# Tuning a nanobody against L-serine dehydratase

The target is L-serine dehydratase from Thermotogae.

Target sequence: MLLDIIGPAIVGPSSSHTAGMARLGRAFRSLFSGVPNEVRFTLNSPLFATFRGHGTDRALIGGIMGIKEADPKLRESFRIAKEKGIYFTFEEEDMGDLHPNTVRINGSTGELFLSMTGASIGGGSIRITSINDFDTDVSGKYPSFVILNSDIPGALSQIVGEISSSDMNISNLFLSRVDPFRREALCVVELDNEPDESLLSAIKRLQVVKKVSYLERLDSSI

Starting nanobody, numbered sequentially rather than by an antibody scheme: QVQLVESGGGLVQPGGSLRLSCAASGFTFSDYVMNWVRQPPGKGLEWVSDIEAIDDEITYADSVEGRFTIIRDNDKKMVYLQMTSLKTEDTAVYYCARGPDSSKVWYGFLYEGYEGQGTQVTVSS

Predicted complex (target, then binder):
Amino acid sequence: MLLDIIGPAIVGPSSSHTAGMARLGRAFRSLFSGVPNEVRFTLNSPLFATFRGHGTDRALIGGIMGIKEADPKLRESFRIAKEKGIYFTFEEEDMGDLHPNTVRINGSTGELFLSMTGASIGGGSIRITSINDFDTDVSGKYPSFVILNSDIPGALSQIVGEISSSDMNISNLFLSRVDPFRREALCVVELDNEPDESLLSAIKRLQVVKKVSYLERLDSSI
Amino acid sequence: QVQLVESGGGLVQPGGSLRLSCAASGFTFSDYVMNWVRQPPGKGLEWVSDIEAIDDEITYADSVEGRFTIIRDNDKKMVYLQMTSLKTEDTAVYYCARGPDSSKVWYGFLYEGYEGQGTQVTVSS
């Protein structure tokens, strides 16, 4: 053979269920705006019982490092993470009524911290249901802004106004708050198309915006 | 009380071989991931290799793969590092380190329970 064909058998960890785990890791990376120095993966008990045999562990830490699900390097994720000095652990928790394939990802670098809870729901699809203390509903099927904003009159209209001024359609919008006395909300805006950097910058400059993260479309496996 | 006692270091020429030993006590040795880490002169710790407790999976740093072999003996509560084709950049103090408790945490990399003095390896012509 002209090429050393390894064959199609080295398609990373098996199944679309494992592909979803890599996407969860990459979503965390986007929300954290980088790679944490320490990460704790807490797996729902049904997932924990089987995750060794399905490559979920490599997929999760590999996604944290930006490795895509179809990339053969995903299998090397433990070595790569260890060489980079990234500490990681996998732990079990009975998460009750949550999806069986639910993972909570807690990552930190120094005092910077993020907690994200999501599930691999089949077909490579994911669902992020919590970001820190905020309930949410992020599919990763759309380019998305994840915005922490002041929950005051006019805050949402300013955010939507910037998006509308850029001639961008919103596919979905989800607003959540934890404590009305703190006047904070998490606003997830799913977009029809990829935004440009000027729109992201415009949203960052709004006084009502405390933090914004951009989540690229995750279902693109190239 | 957790104790890890390293031995087997020494002075060796480039291309030479050494076998490091680590005697463990004070914990259920077979439950823990075991690591070799090293500290080159004037630098921080680097991870070299580990061996998992659950499925005996072994991982090596790229810089040592093919040259070093980690070996675990649960009956004797020992972990070894067989080093061959040594290079001057392998000069370091070598420590064994206890990783996560696989009975409670499936996998991880950290320096818990690491209290040995290490063993000096010097590769010099």

All structures and binding effects described here are computed, and none has been measured.

## 1. Positions 54 and 106

The first mutant changes the binder's isoleucine 54 to leucine and tryptophan 106 to tyrosine, and predicted affinity is much lower. Ile54 has no steady target contact, but Trp106 rests against the target's Phe48, Phe51 and Arg52 and shares a backbone hydrogen bond with Phe90. The mutant cannot be placed reliably. A smaller ring may cover that aromatic patch poorly, though the changes are not tested separately.

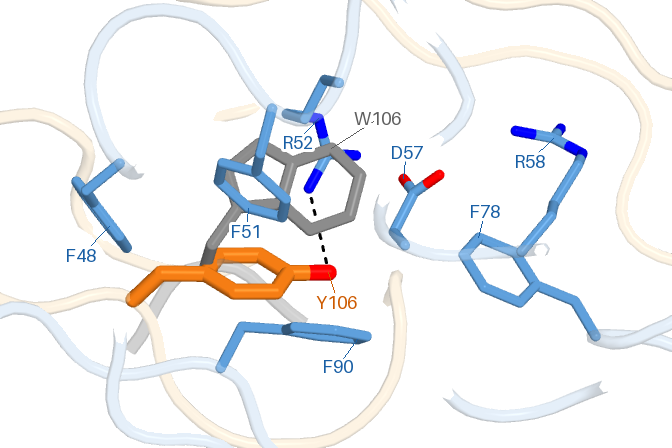
Tryptophan 106 to tyrosine, with the old side chain gray, the new one orange, and target residues including Phe48, Phe51 and Arg52 blue. Only one of the repeated predictions is pictured each time, with dashes for its possible hydrogen bonds; the text follows the consensus of the predictions, so the two can differ.

## 2. Position 105

Changing valine 105 to glycine in the starting design is predicted to impair binding. Val105 leans on the target's Glu91, and without it the binding arrangement is uncertain. Glycine removes the side chain and may also loosen the loop.

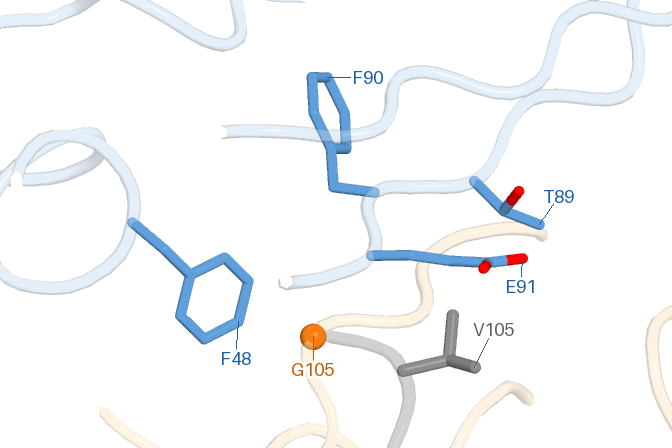
Valine 105 to glycine near the target's Phe48, Thr89, Phe90 and Glu91.

## 3. Positions 105 and 110

This mutant pairs valine 105 to glycine with leucine 110 to threonine. The predicted effect is positive, and it becomes the working design, the base for further changes.

Gly105 only grazes the target's Phe48 and Arg52, while Thr110, like the leucine before it, lightly meets the strand around Tyr87 and Thr89. Their neighbours shift, however. The binder's Trp106 now lies against the target's Glu91, and its Tyr107 hydrogen-bonds to the target's Asp57 instead of Lys82. Since glycine alone is unfavorable, threonine appears to help in its company, perhaps by letting the loop settle differently.

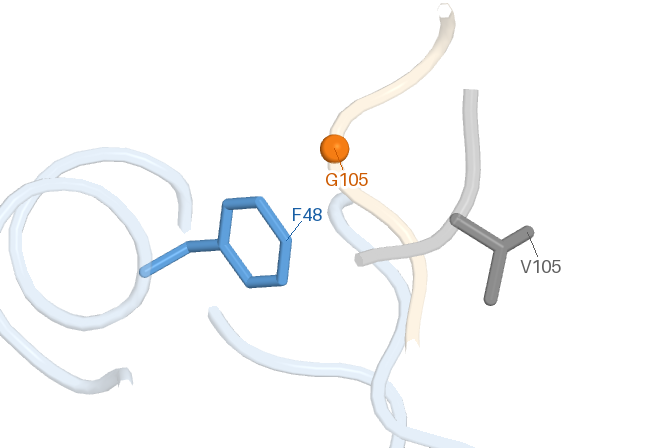
Valine 105 to glycine beside the target's Phe48, with the old binder laid onto the new pose.

## 4. Positions 104 and 108

With lysine 104 to valine and glycine 108 to serine, predicted affinity is far lower than for the working design. Lys104 brushes the target's Phe48, and Gly108 skims Phe88 and Thr89. Such faint contacts do not explain why the mutant lacks a dependable fit. The loop may need glycine's small size or flexibility.

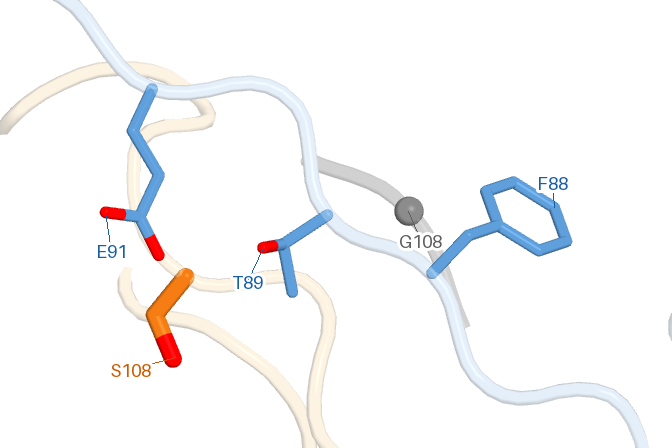
Glycine 108 to serine, laid onto the earlier design's pose, near the target's Phe88, Thr89 and Glu91.

## 5. Positions 54 and 109

Isoleucine 54 to valine plus phenylalanine 109 to arginine is predicted to diminish binding sharply. Ile54 hardly reaches the target's Arg52. Phe109, in contrast, nestles against the target's Lys82, Ile86, Tyr87 and Phe88, with a backbone hydrogen bond to the last. No convincing complex emerges, plausibly because arginine replaces a hydrophobic ring with a positive charge beside Lys82, though valine may contribute.

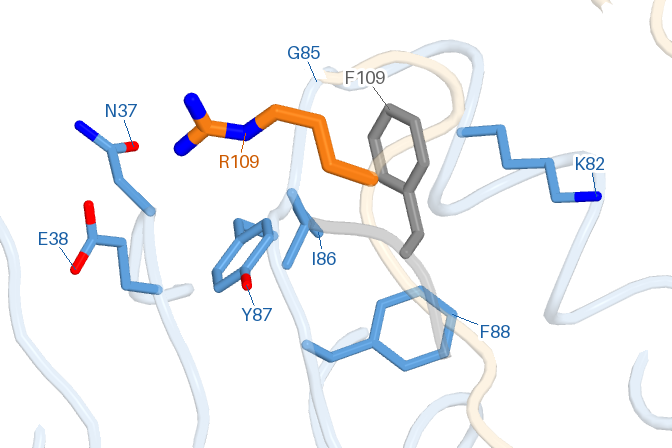
Phenylalanine 109 to arginine among target residues including Lys82, Ile86, Tyr87 and Phe88.

## 6. Positions 106 and 107

Next come tryptophan 106 to tyrosine and tyrosine 107 to serine, with a strongly negative predicted effect. Trp106 contacts the target's Glu91. Tyr107 fits against the target's Arg52, Asp57, Phe78 and Phe90, hydrogen-bonding to Asp57 and, backbone to backbone, to Phe90. The mutant's placement is unresolved. Serine keeps a hydroxyl but is probably too short to fill this pocket.

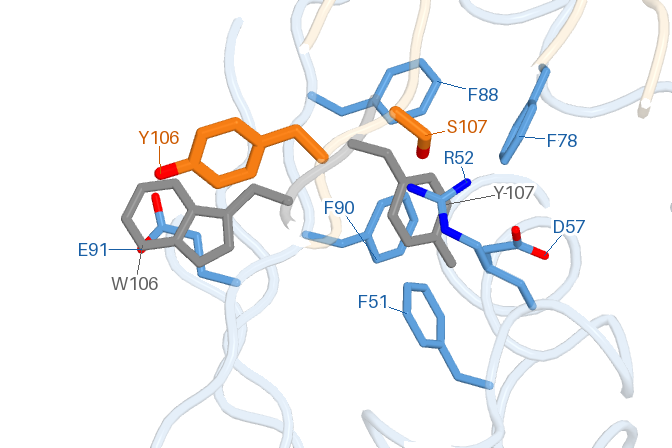
Tyrosine 107 to serine and tryptophan 106 to tyrosine near the target's Asp57, Phe78, Phe90 and Glu91.

## 7. Positions 105 and 107

Changing glycine 105 to leucine and tyrosine 107 to phenylalanine is predicted to impair binding severely. Leucine adds bulk where glycine skirts the target's Phe48 and Arg52, and phenylalanine lacks the hydroxyl to bond with its Asp57. With no trustworthy structure for the mutant, either could be responsible.

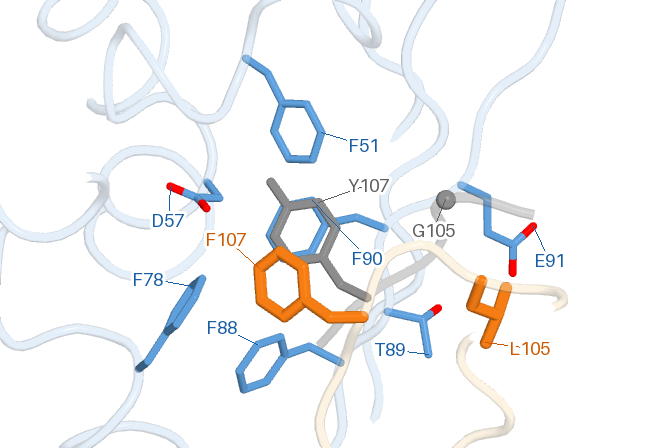
Tyrosine 107 to phenylalanine and glycine 105 to leucine near the target's Asp57, Phe78, Phe90 and Glu91.

## 8. Position 107

For tyrosine 107 to phenylalanine alone, predicted affinity is much lower. Only the hydroxyl is removed, yet the binder no longer has a well-defined place on the target. This suggests that the pocket needs more than a ring: the target's Asp57, close to hydrophobic residues, probably depends on a hydrogen-bond donor.

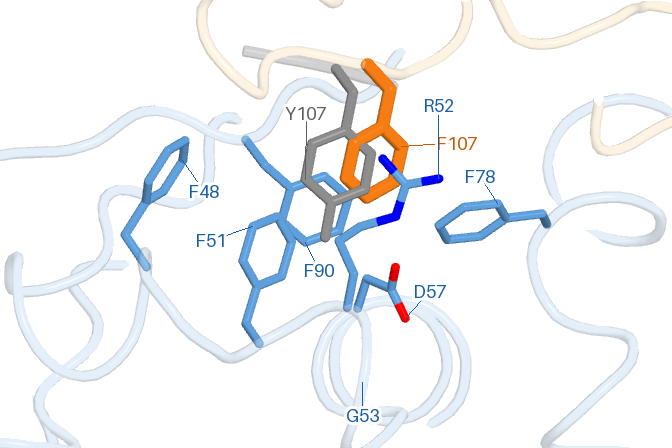
Tyrosine 107 to phenylalanine amid target residues including Arg52, Asp57, Phe78 and Phe90.

## 9. Position 106

Tryptophan 106 to lysine is predicted to improve binding, and it joins the working design. Lysine keeps the contact with the target's Glu91 and adds a salt bridge to it, while the binder's Tyr107 gains contact with the target's Phe48. Now that position 106 faces an acidic residue, a flexible, positive side chain seems the better match.

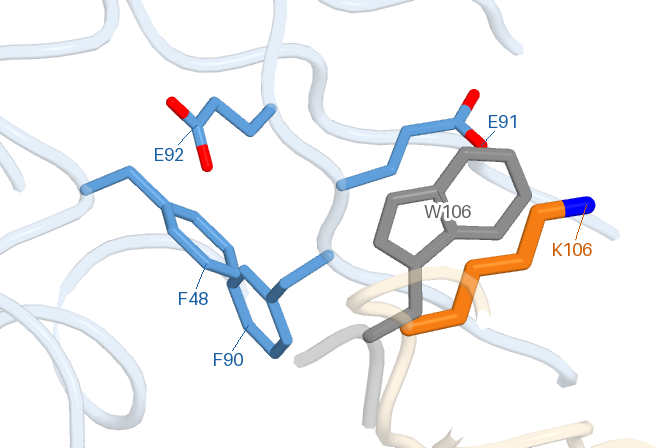
Tryptophan 106 to lysine beside the target's Phe48, Phe90, Glu91 and Glu92.

## 10. Positions 105 and 111

Together, glycine 105 to arginine and tyrosine 111 to leucine are predicted to boost binding greatly, and both carry forward. Where glycine makes only glancing contacts, Arg105 lies against the target's Phe48 and Glu92 and forms a salt bridge with the latter. Leu111 takes over tyrosine's contact with the target's Tyr87.

Salt bridges are lost from the binder's Glu57 to the target's Arg58 and from its Lys106 to the target's Glu91. Arginine's ability to engage both a ring and an acid may outweigh this, although leucine's share is unknown.

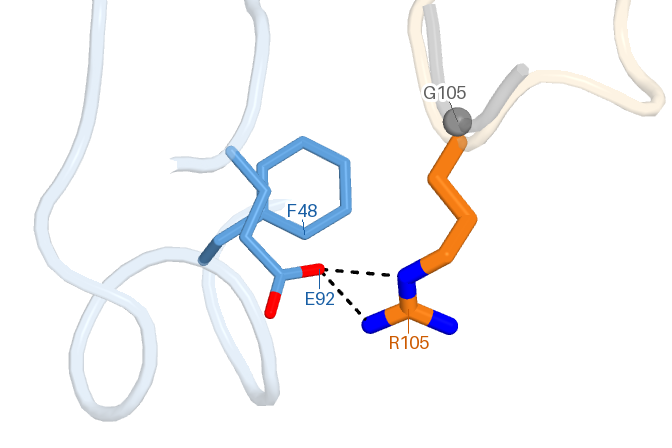
Glycine 105 to arginine with the target's Phe48 and Glu92.

## 11. Positions 105 and 108

This mutant takes arginine 105 to methionine and glycine 108 to tryptophan, and the predicted effect is very negative. Methionine cannot keep the salt bridge to the target's Glu92, and tryptophan may crowd the strand at Phe88 and Thr89. Both explanations are tentative, since the modelled complex is unreliable.

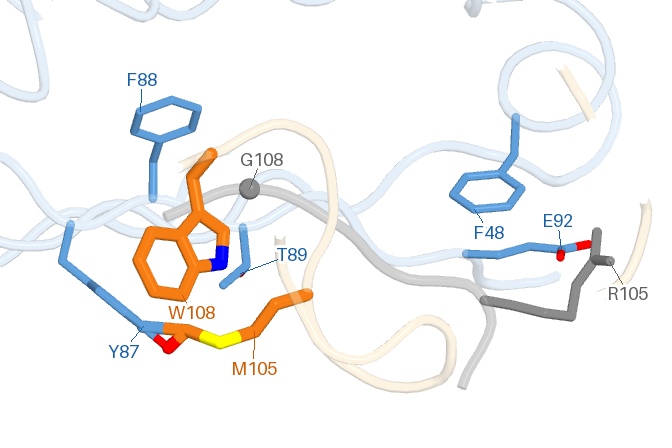
Glycine 108 to tryptophan and arginine 105 to methionine near the target's Phe48, Phe88, Thr89 and Glu92.

## 12. Positions 57 and 109

Changing the binder's glutamate 57 to lysine and phenylalanine 109 to isoleucine leaves predicted affinity far lower, with no clear binding arrangement. Glu57 just reaches the target's Arg58, which could repel a lysine. Branched isoleucine may also fit less well than a flat ring between the target's Lys82 and Tyr87.

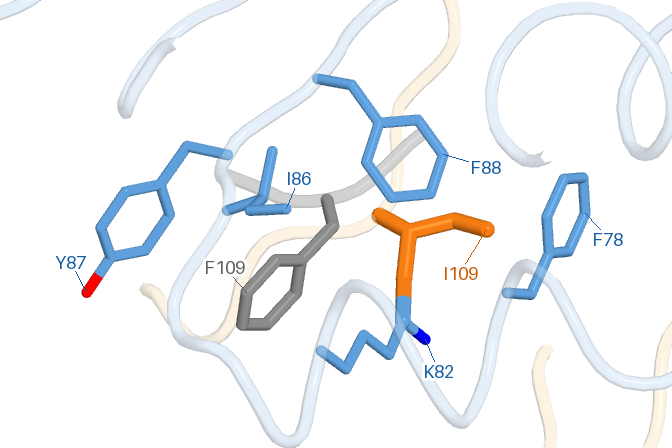
Phenylalanine 109 to isoleucine near the target's Lys82, Ile86, Tyr87 and Phe88.

## 13. Positions 50 and 109

Aspartate 50 to alanine with phenylalanine 109 to histidine is predicted to diminish binding greatly. Alanine gives up the salt bridge to the target's Lys82. Histidine keeps most of phenylalanine's contacts, including the backbone bond, but loses the target's Ile86. The binder's Glu57 regains its bridge to Arg58 and its Thr59 hydrogen-bonds to Lys82, apparently too little to offset the lost charge, the more polar ring, or both.

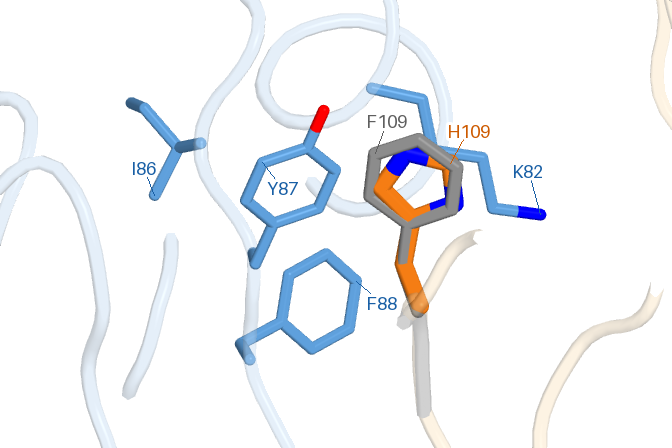
Phenylalanine 109 to histidine beside the target's Lys82, Ile86, Tyr87 and Phe88.

## 14. Positions 107 and 109

For tyrosine 107 to isoleucine and phenylalanine 109 to arginine, the predicted effect is heavily negative. The original residues bond to the target's backbone at Phe90 and Phe88, respectively, and the mutant finds no secure position. Although the replacements have the same backbone groups, the rings probably help hold those groups in place.

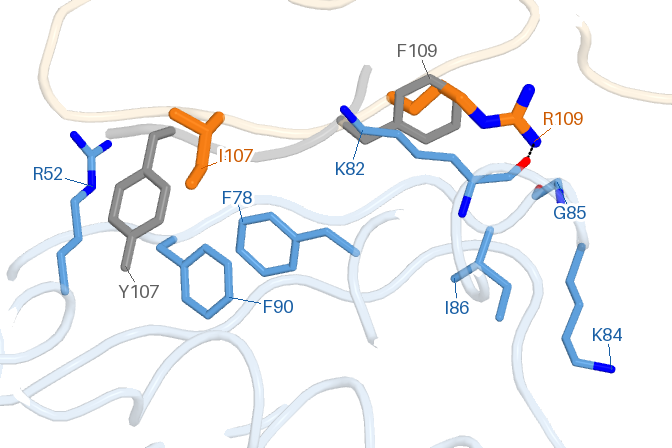
Tyrosine 107 to isoleucine and phenylalanine 109 to arginine near the target's Phe78, Lys82, Ile86 and Phe90.

## 15. Positions 105 and 111

Arginine 105 to glycine with leucine 111 to proline is predicted to impair binding, so the working design stands. Glycine loses the salt bridge to the target's Glu92 and most contact with Phe48. Proline still meets the target's Tyr87, but the binder's Phe109 slips off Ile86.

The binder's Lys106 recovers its bridge to Glu91, and its Asp62 and Thr110 settle against the target's Arg79 and Thr89. The net loss fits a useful role for Arg105, though proline may also strain the loop.

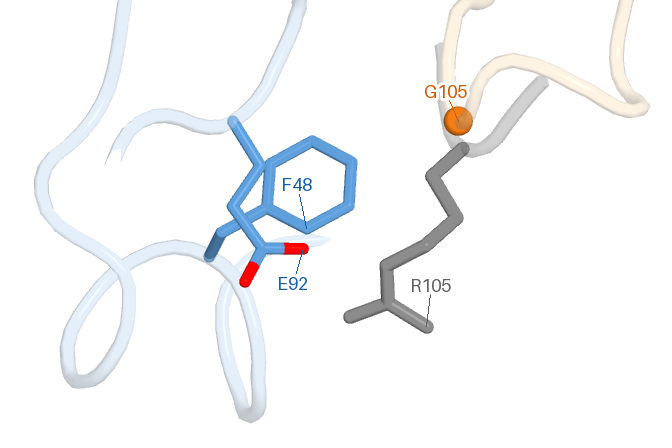
Arginine 105 to glycine with the target's Phe48 and Glu92.

## What this target wants from a binder

The best design is mutant 10, with much higher predicted affinity than the start. It carries valine 105 to arginine, tryptophan 106 to lysine, leucine 110 to threonine and tyrosine 111 to leucine.

Final sequence: QVQLVESGGGLVQPGGSLRLSCAASGFTFSDYVMNWVRQPPGKGLEWVSDIEAIDDEITYADSVEGRFTIIRDNDKKMVYLQMTSLKTEDTAVYYCARGPDSSKRKYGFTLEGYEGQGTQVTVSS

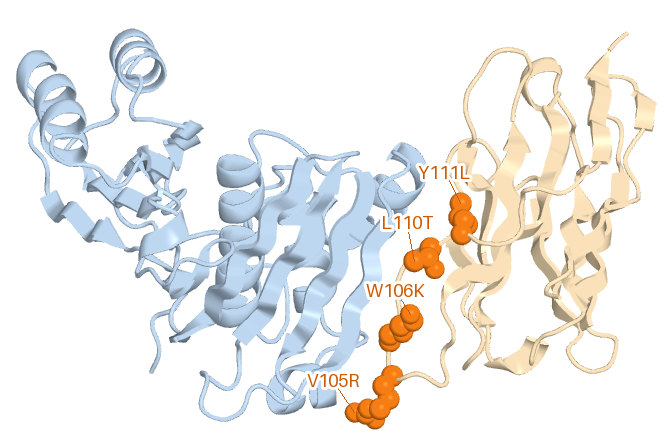
The final complex, with the target pale blue, the binder pale orange, and side chains that differ from the start as orange spheres.

The predictions favor a binder loop that pairs with the target's strand at Phe88 and Phe90, anchored by Tyr107, with its hydroxyl, and by the hydrophobic ring of Phe109. They favor long, positive side chains at binder positions 105 and 106, facing the target's Glu92 and Glu91. Threonine at 110 and leucine at 111 suit this loop, though both are tested only in combination.

Outside the loop, the binder's Asp50, Glu52 and Asp62 form salt bridges with the target's Lys82, Arg52 and Arg79, while its Trp47 and Thr59 rest on the helix bearing Arg79 and Lys82.

The clearest thing to avoid is removing the hydroxyl of Tyr107. Predictions for paired changes also argue against replacing the binder's Phe109, enlarging Gly108, or removing the charge from Asp50 or Arg105.